Interviewer: The target is a glutaredoxin domain-containing protein from unclassified Candidatus Peregrinibacteria.

Target sequence: MSIDLYTTPTCGYCKQLKAVLQEKKIAYVAHDVTTSEKDFNVMQEATNGGTSVPVTVIDKGTPKQQVAVGFDDAMALLKLS

Starting nanobody, numbered sequentially: QVQLVESGGGLVQAGGSLRLSCAASGSDSVIYTMGWYRQAPGKQRELVAAIKLFGTPDYADSVKGRFTLSRDNAKNTVYLQMNSLKPEDTAVYYCNVGPRRDYWGQGTQVTVSS

Predicted starting complex, target first:
């Protein structure tokens, strides 16, 4: 299982989600969409043009890919709520 | 909810300079466009300058060559360097973040005396 987070540095819920994953020792890759147009575009495609963060992508690039928008949906998708 | 903190306004003589800044915080969204509008008494609010996340600034014709807008994406902060100020630049300057017009700063007064 791969976990890719699309975040900004000023996003409070992004910080909370990272803190939960770090506390539970769950591996993830964070993408700061404010410094990478490529990562911003990946986030846009995954959410059909959304701008809300955090965006959580599970199993990126596979047929089993799942996407959650926002902290609560990410927690539910990862079964951490 | 986005909070905007504006600073840098004040009173200056014609030909002088001021630097405005605006920091956005509390956003659970990517802030794509940041900029400055101004409103003089009895006039409509007008665009001064705006910049997109991965773009170059756009300026109103009346400020081109005198004002420079820059952005720090990681801090969600925009800076307006205002040089060669004229009395007609006197206005309340408002920070705005887009694309939603509901997020405006409280405004900062710029007064340019002759």
């Amino acid at each position: 299982m791969s976990i890719d987070l699309y975040t900004t540095p000023t996003c409070g819920y992004c910080k909370q989600l990272k803190a939960v994953l770090q506390e539970k020792k769950i591996a993830y890759v964070a993408h700061d969409v404010t410094t990478s147009e490529k990562d911003f575009n990946v986030m846009q495609e995954a959410t059909n043009g959304g701008t809300s963060v955090p965006v959580t992508v599970i199993d990126k690039g596979t047929p089993k890919q799942q996407v959650a928008v926002g902290f609560d949906d990410a927690m539910a998708l990862l079964k951490l709520s | 909810q986005v909070q905007l903190v504006e600073s840098g306004g004040g009173l200056v003589q014609a030909g002088g300079s001021l630097r405005l800044s605006c920091a956005a915080s509390g956003s659970d969204s990517v802030i794509y466009t940041m900029g400055w509008y101004r409103q003089a008494p009895g006039k409509q609010r007008e665009l001064v300058a705006a910049i997109k996340l991965f773009g170059t600034p756009d300026y109103a014709d009346s400020v081109k060559g005198r004002f420079t807008l820059s952005r720090d994406n990681a801090k969600n902060t925009v800076y307006l360097q205002m040089n060669s100020l004229k009395p007609e630049d006197t206005a309340v300057y408002y920070c705005n973040v887009g694309p939603r017009r509901d997020y405006w700063g409280q405004g900062t007064q710029v007064t340019v005396s002759s």

Designer: Every structure and binding outcome here is computed, not measured.

Interviewer: The first mutant is Asp28→Thr + Phe54→Arg. In CDR1, Asp28 rests against target Tyr13 and shares a backbone hydrogen bond with target Val53. In CDR2, Phe54 contacts the target's Thr34, Ser36, Glu37 and Phe40. What happens?

Designer: Predicted affinity decreases sharply, and no reliable binding pose emerges. Arginine may be a poor substitute for a flat, nonpolar ring, though either mutation could be responsible.

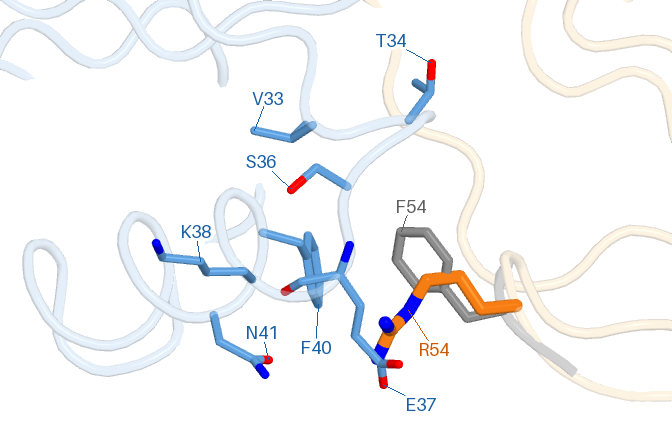
Phe54→Arg, overlaid on the earlier pose near target Thr34, Glu37 and Phe40, with the old side chain gray, the new one orange and target residues blue. These views use one predicted model apiece and draw its polar contacts as dashes; only those that persist from model to model count as bonds in the text.

Interviewer: What about Ser29→Gln + Phe54→Lys? Ser29, in CDR1, only grazes target Thr51, Ser52 and Val53.

Designer: That is a large predicted loss, again without a dependable pose. Both mutants remove Phe54, which suggests that a positive charge near target Glu37 cannot replace the ring's packing.

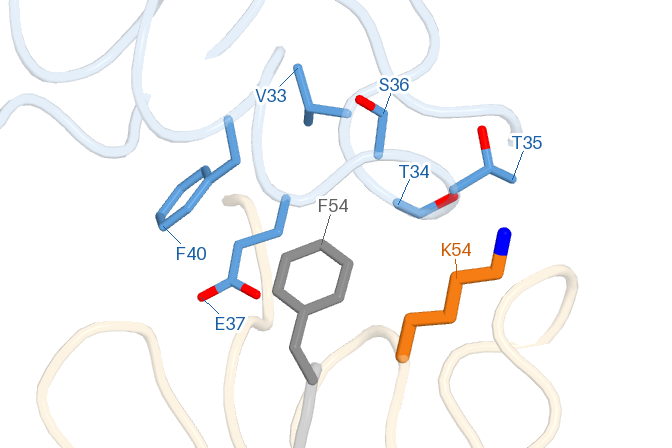
Phe54→Lys with target Thr34, Ser36, Glu37 and Phe40.

Interviewer: Next is Val30→Phe + Arg100→Asp. Val30, in CDR1, touches target Phe40 and bonds backbone to backbone with target Thr51. Arg100, in CDR3, has no lasting contact.

Designer: The pair is predicted to impair binding, and the nanobody's placement becomes uncertain. A ring may crowd valine's space, but the charge reversal could also matter.

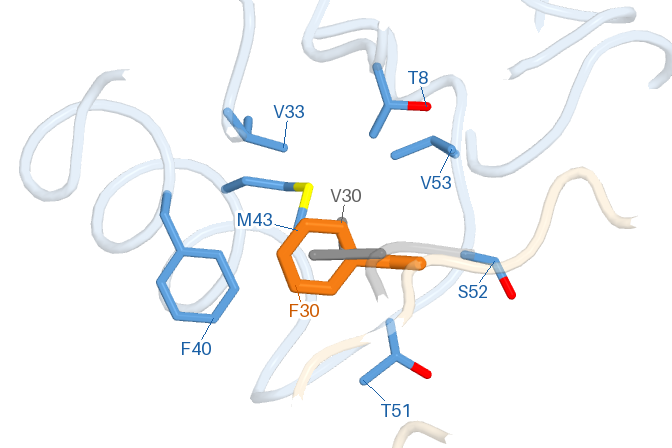
Val30→Phe with target Val33, Phe40, Met43 and Thr51.

Interviewer: And Val30→Phe + Ile31→Val? Ile31, also in CDR1, makes no consistent contact with the target.

Designer: This is predicted to destabilize the complex severely, leaving no trustworthy pose. Phe30 recurs with a different partner, which strengthens the suspicion that it is too bulky.

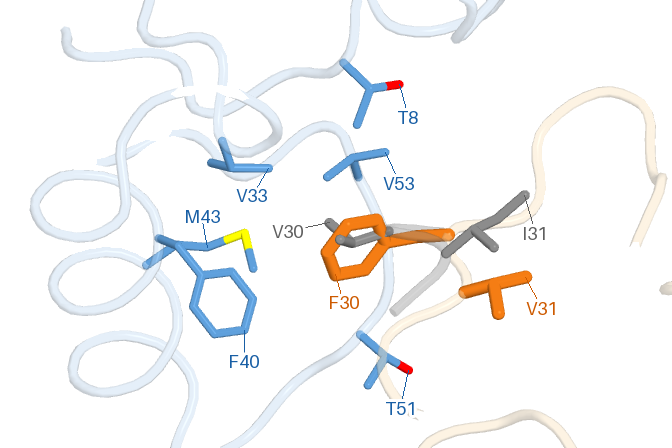
Val30→Phe + Ile31→Val with target Val33, Phe40, Met43 and Thr51.

Interviewer: How does Ser27→Asn + Asp28→Phe fare? Ser27, in CDR1, brushes target Thr10 and Cys11, while Asp28 lies against target Tyr13.

Designer: Predicted affinity decreases. Phe28 keeps the backbone bond to target Val53 but loses Tyr13, which Asn27 now touches. Binder Val30 adds packing with target Thr51, and binder Leu53 with target Phe40. Those additions evidently fall short, perhaps because position 28 suits a small polar group.

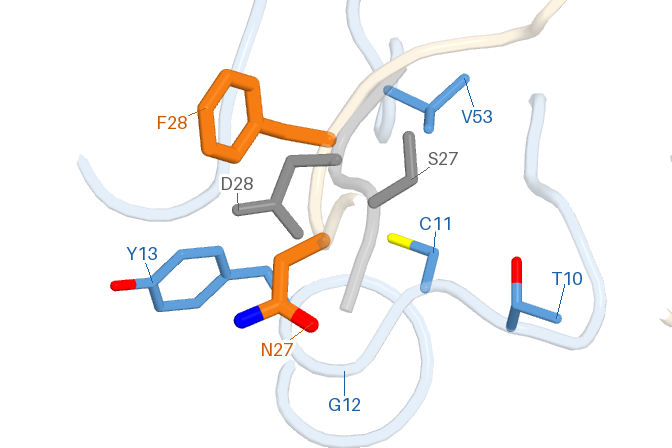
Ser27→Asn + Asp28→Phe with target Thr10, Cys11, Gly12, Tyr13 and Val53.

Interviewer: Then comes Tyr32→Ile alone. This CDR1 tyrosine leans on target Phe40.

Designer: Predicted affinity increases, making this the best design so far. Ile32 touches both Phe40 and Thr51 on the target, and binder Leu53 trades target Thr34 for Phe40. A compact, branched hydrophobic side chain probably fits between the target's helix and loop better than a long aromatic one.

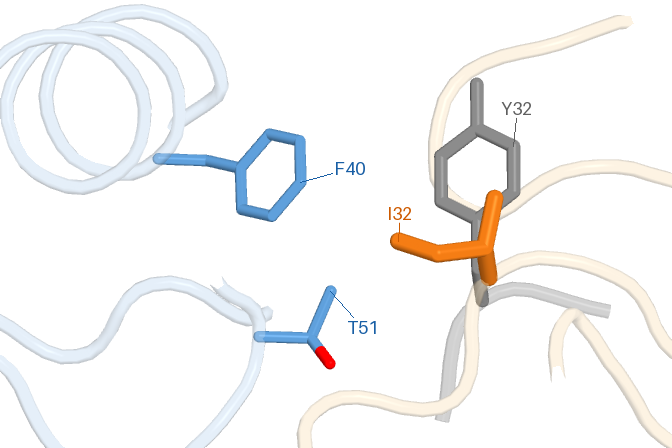
Tyr32→Ile with target Phe40 and Thr51.

Interviewer: On that background, what does Asp28→Thr + Val30→Tyr do? Asp28 contacts target Tyr13 and Val53, and Val30 now nestles against target Phe40 and Thr51.

Designer: It brings a large predicted loss, with no credible pose. Tyrosine at 30 may crowd the site as phenylalanine seems to, although Thr28 has also appeared in a steep predicted loss.

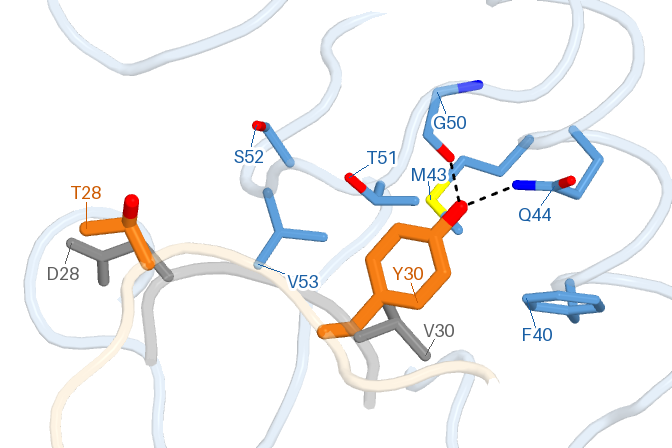
Asp28→Thr + Val30→Tyr with target Phe40, Met43, Thr51 and Val53.

Interviewer: Consider Asp28→Ile + Ile32→Tyr. Asp28 has those same contacts, and Ile32 spans target Phe40 and Thr51.

Designer: Together they are predicted to impair binding. Ile28 retains the backbone bond but loses target Tyr13, and Tyr32 reaches only Phe40. Undoing the earlier gain probably explains at least part of this, so Ile28's share is unclear.

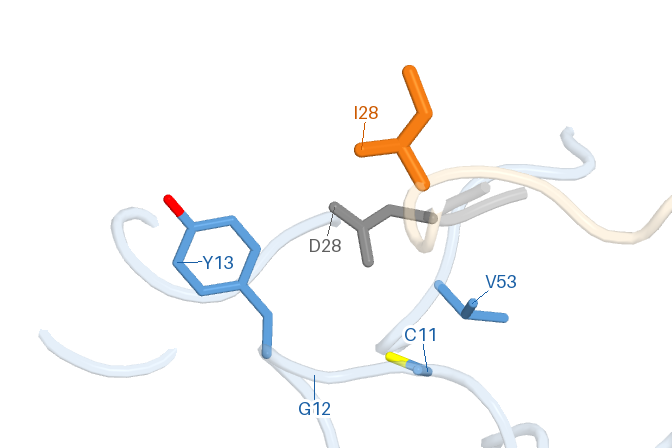
Asp28→Ile with target Cys11, Gly12, Tyr13 and Val53.

Interviewer: What of Val30→Leu + Leu53→Pro? Both Val30 and the binder's Leu53, in CDR2, touch target Phe40, and Val30 also meets Thr51.

Designer: Predicted affinity falls steeply. Leu30 keeps its Thr51 contacts but swaps Phe40 for target Met43, while Pro53 stays on Phe40. Binder Ile32 loses target Thr51, binder Pro99 picks it up, and Phe54 adds target Thr35. The longer leucine may disturb the cluster around Phe40, or proline may strain CDR2.

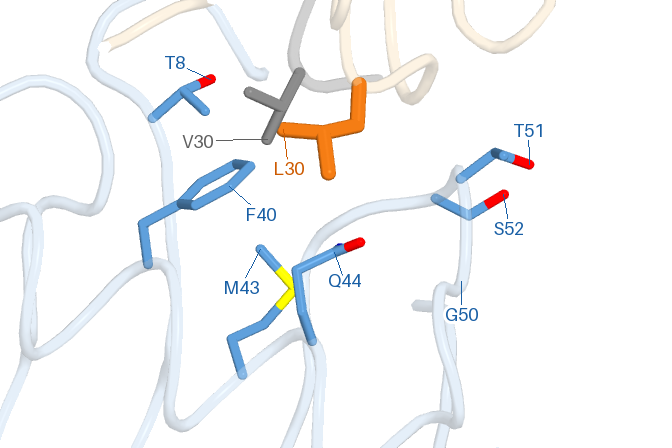
Val30→Leu with target Phe40, Met43 and Thr51.

Interviewer: Next is Leu53→Ile + Gly98→Tyr. Leu53 sits against target Phe40, and Gly98, in CDR3, has no regular target contact.

Designer: This is predicted to stabilize the complex and becomes the best design so far. Ile53 keeps Phe40, and Tyr98 stays off the target. In CDR1, Ser29 now settles against target Thr51 and Val30 reaches target Met43. The benefit may come indirectly through loop shape, and neither mutation can take sole credit.

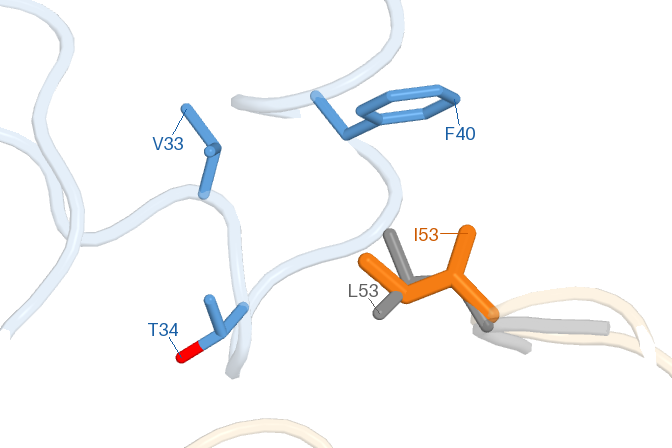
Leu53→Ile with target Val33, Thr34 and Phe40.

Interviewer: From there, how about Asp28→Met + Phe54→Lys? In this design Asp28 has just its backbone bond to target Val53, while Phe54 covers target Thr34 through Glu37, plus Phe40.

Designer: The predicted loss is large, and the nanobody docks differently. Met28 lands on target Ser52, and Lys54 merely skims Thr34 and Thr35. Losing the ring's broad footprint plausibly unseats the binder, though Met28 may contribute.

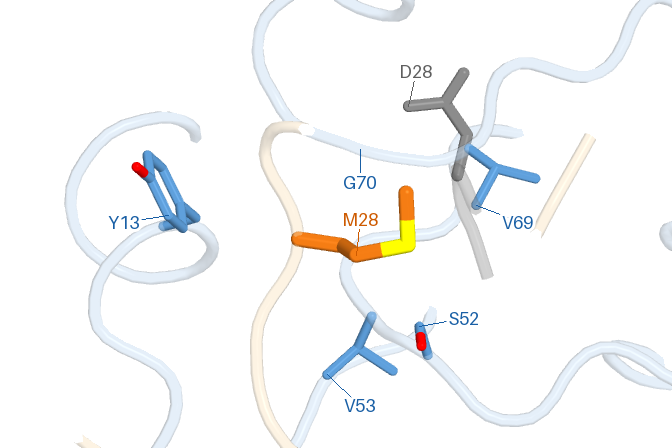
Asp28→Met, with the old binder overlaid on the new pose, near target Tyr13, Ser52 and Val53.

Interviewer: And Asp28→Glu + Ile32→Pro? Asp28 bonds to the backbone of target Val53, and Ile32 touches target Phe40 and Thr51.

Designer: Predicted affinity decreases. Glu28 keeps that bond, adds another to the target's Gly12 backbone and touches Tyr13, while Pro32 retains both of isoleucine's partners. However, binder Ser29 loses target Thr51, and framework Asn76 loses its hydrogen bond to target Thr10. The longer acid or the rigid proline may shift CDR1 enough to outweigh the new contacts.

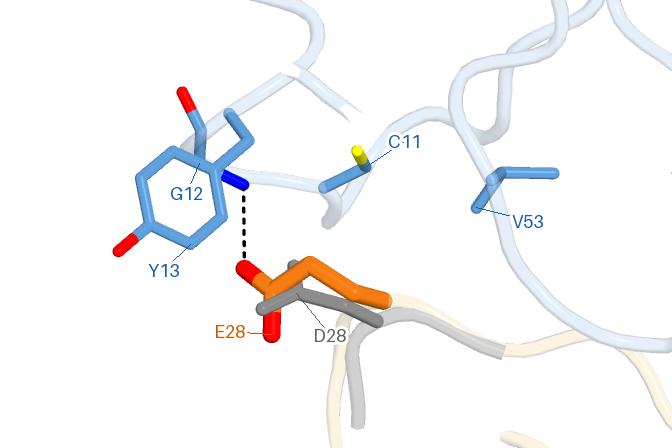
Asp28→Glu with target Cys11, Gly12, Tyr13 and Val53.

Interviewer: What happens with Ser29→Ile + Phe54→Leu? Ser29 lies against target Thr51, and Phe54 covers the patch from target Thr34 to Phe40.

Designer: They are predicted to impair binding greatly, and the pose changes. Ile29 meets target Ser52, Val53 and Val69, while Leu54 hardly reaches Thr34. Hydrophobicity alone may be insufficient at 54, or the larger residue at 29 may favor another orientation.

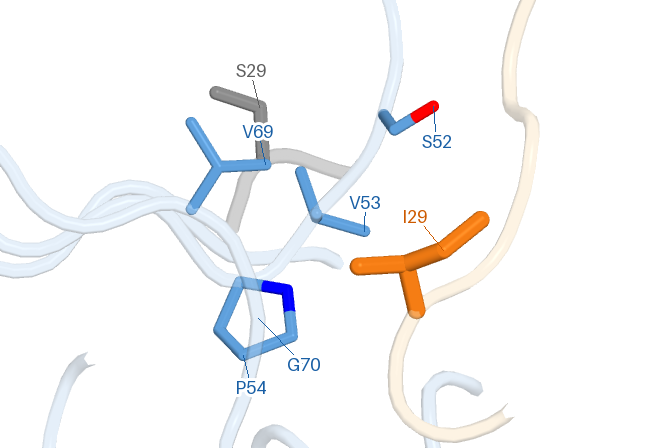
Ser29→Ile, with the old binder overlaid on the new pose, near target Ser52, Val53 and Val69.

Interviewer: Now take Ile32→Thr + Phe54→Arg. Both original residues contact target Phe40, with Ile32 also on Thr51 and Phe54 on Thr34 through Glu37.

Designer: Predicted affinity drops sharply, and no convincing pose remains. Two nonpolar neighbors of Phe40 become polar or charged at once, which probably breaks up the hydrophobic cluster.

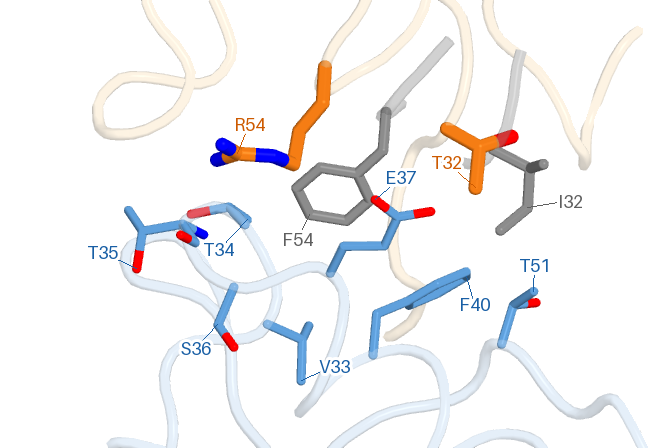
Ile32→Thr + Phe54→Arg with target Thr34, Glu37, Phe40 and Thr51.

Interviewer: What about Pro99→Val alone? This CDR3 proline only lightly touches target Thr51.

Designer: It is predicted to destabilize the complex. Val99 touches Thr51 just as lightly, but binder Val30 loses target Met43. The local contact explains little; proline's rigidity may help position the neighboring loops.

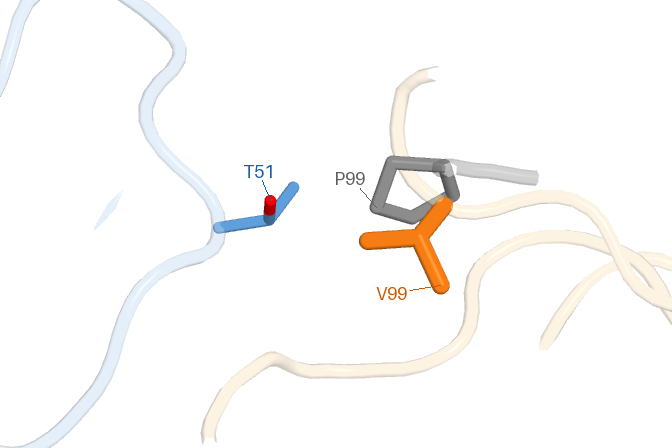
Pro99→Val with target Thr51.

Interviewer: How does Ser27→Gln + Arg100→Gly compare? Ser27 grazes target Thr10, and Arg100 has no persistent target contact.

Designer: It gives a predicted gain and is now the best design so far. Gln27 only brushes target Thr10 and Cys11, and Gly100 remains off the target. Binder Asp28, though, gains packing with Cys11 and a hydrogen bond to the target's Gly12 backbone. Either mutation might help seat that aspartate at the start of the helix, where exposed backbone amides typically welcome an acidic group.

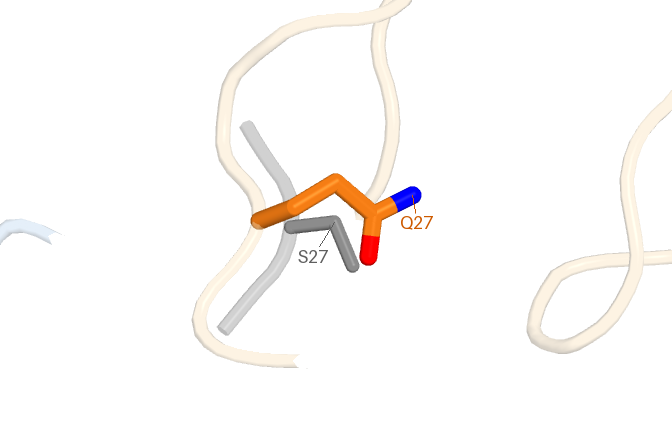
Close-up of Ser27→Gln, with no target residue near enough to draw.

Interviewer: On that design, what does Ile32→Lys + Pro99→Arg do? Ile32 contacts target Phe40 and Thr51, and Pro99 now rests on Thr51 too.

Designer: Predicted affinity decreases greatly. Lys32 keeps both contacts and adds hydrogen bonds to target Gln44 and the Gly49 backbone, while Arg99 bonds to target Thr51 and Ser52. The contacts alone don't explain the loss. Partly burying two positive charges, and giving up proline's rigidity, may cost more than the bonds return.

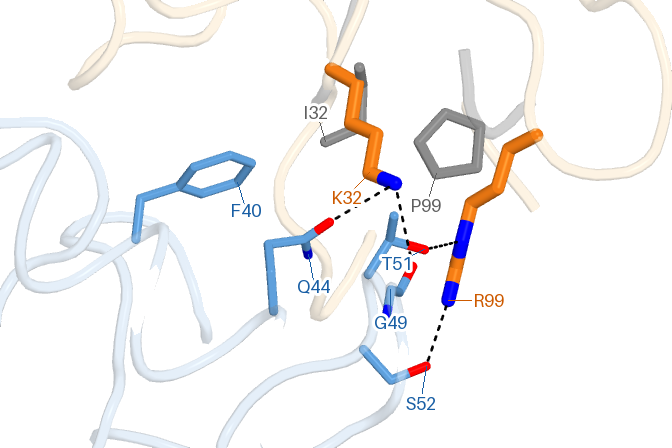
Ile32→Lys + Pro99→Arg with target Phe40, Gln44, Gly49, Thr51 and Ser52.

Interviewer: Which design is best overall?

Designer: The one carrying Ser27→Gln + Tyr32→Ile + Leu53→Ile + Gly98→Tyr + Arg100→Gly. Its predicted affinity is far above that of the starting nanobody, and its interface is modelled with confidence.

Final sequence: QVQLVESGGGLVQAGGSLRLSCAASGQDSVIITMGWYRQAPGKQRELVAAIKIFGTPDYADSVKGRFTLSRDNAKNTVYLQMNSLKPEDTAVYYCNVYPGRDYWGQGTQVTVSS

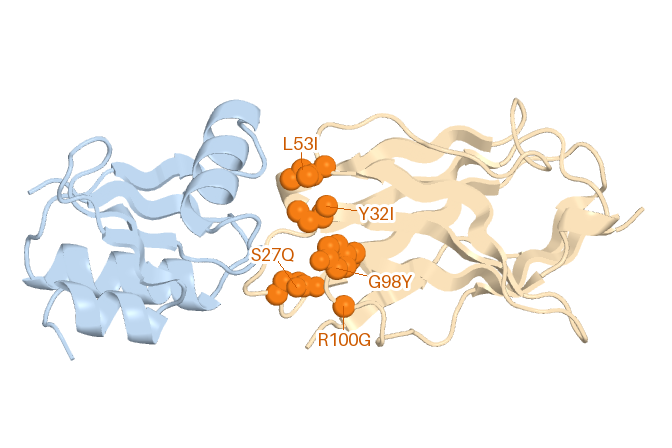
The whole final complex, with the target pale blue, the binder pale orange and side chains that differ from the start as orange spheres.

Interviewer: So what does this target want from a binder?

Designer: The predictions favor a close-fitting hydrophobic cluster around target Phe40. That means a small valine at binder position 30, also reaching target Val33 and Met43, isoleucines at 32 and 53, and phenylalanine at 54 covering target Thr34 through Glu37. Proline is favored at 99, beside target Thr51.

Polar contacts complete the interface. Binder Asp28 hydrogen-bonds to the backbone of target Gly12 and Tyr13, and the main chain at binder positions 28 and 30 pairs with target Val53 and Thr51. Framework Asn73 and Asn76, never mutated here, bond to target Thr34 and Thr10.

The predictions disfavor enlarging positions 29 or 30, replacing Asp28 or Phe54, and putting positive charges at 32 and 99, although all of that evidence comes from paired mutations. Above all, they favor preserving the fit around Phe40 over adding hydrogen bonds at its expense.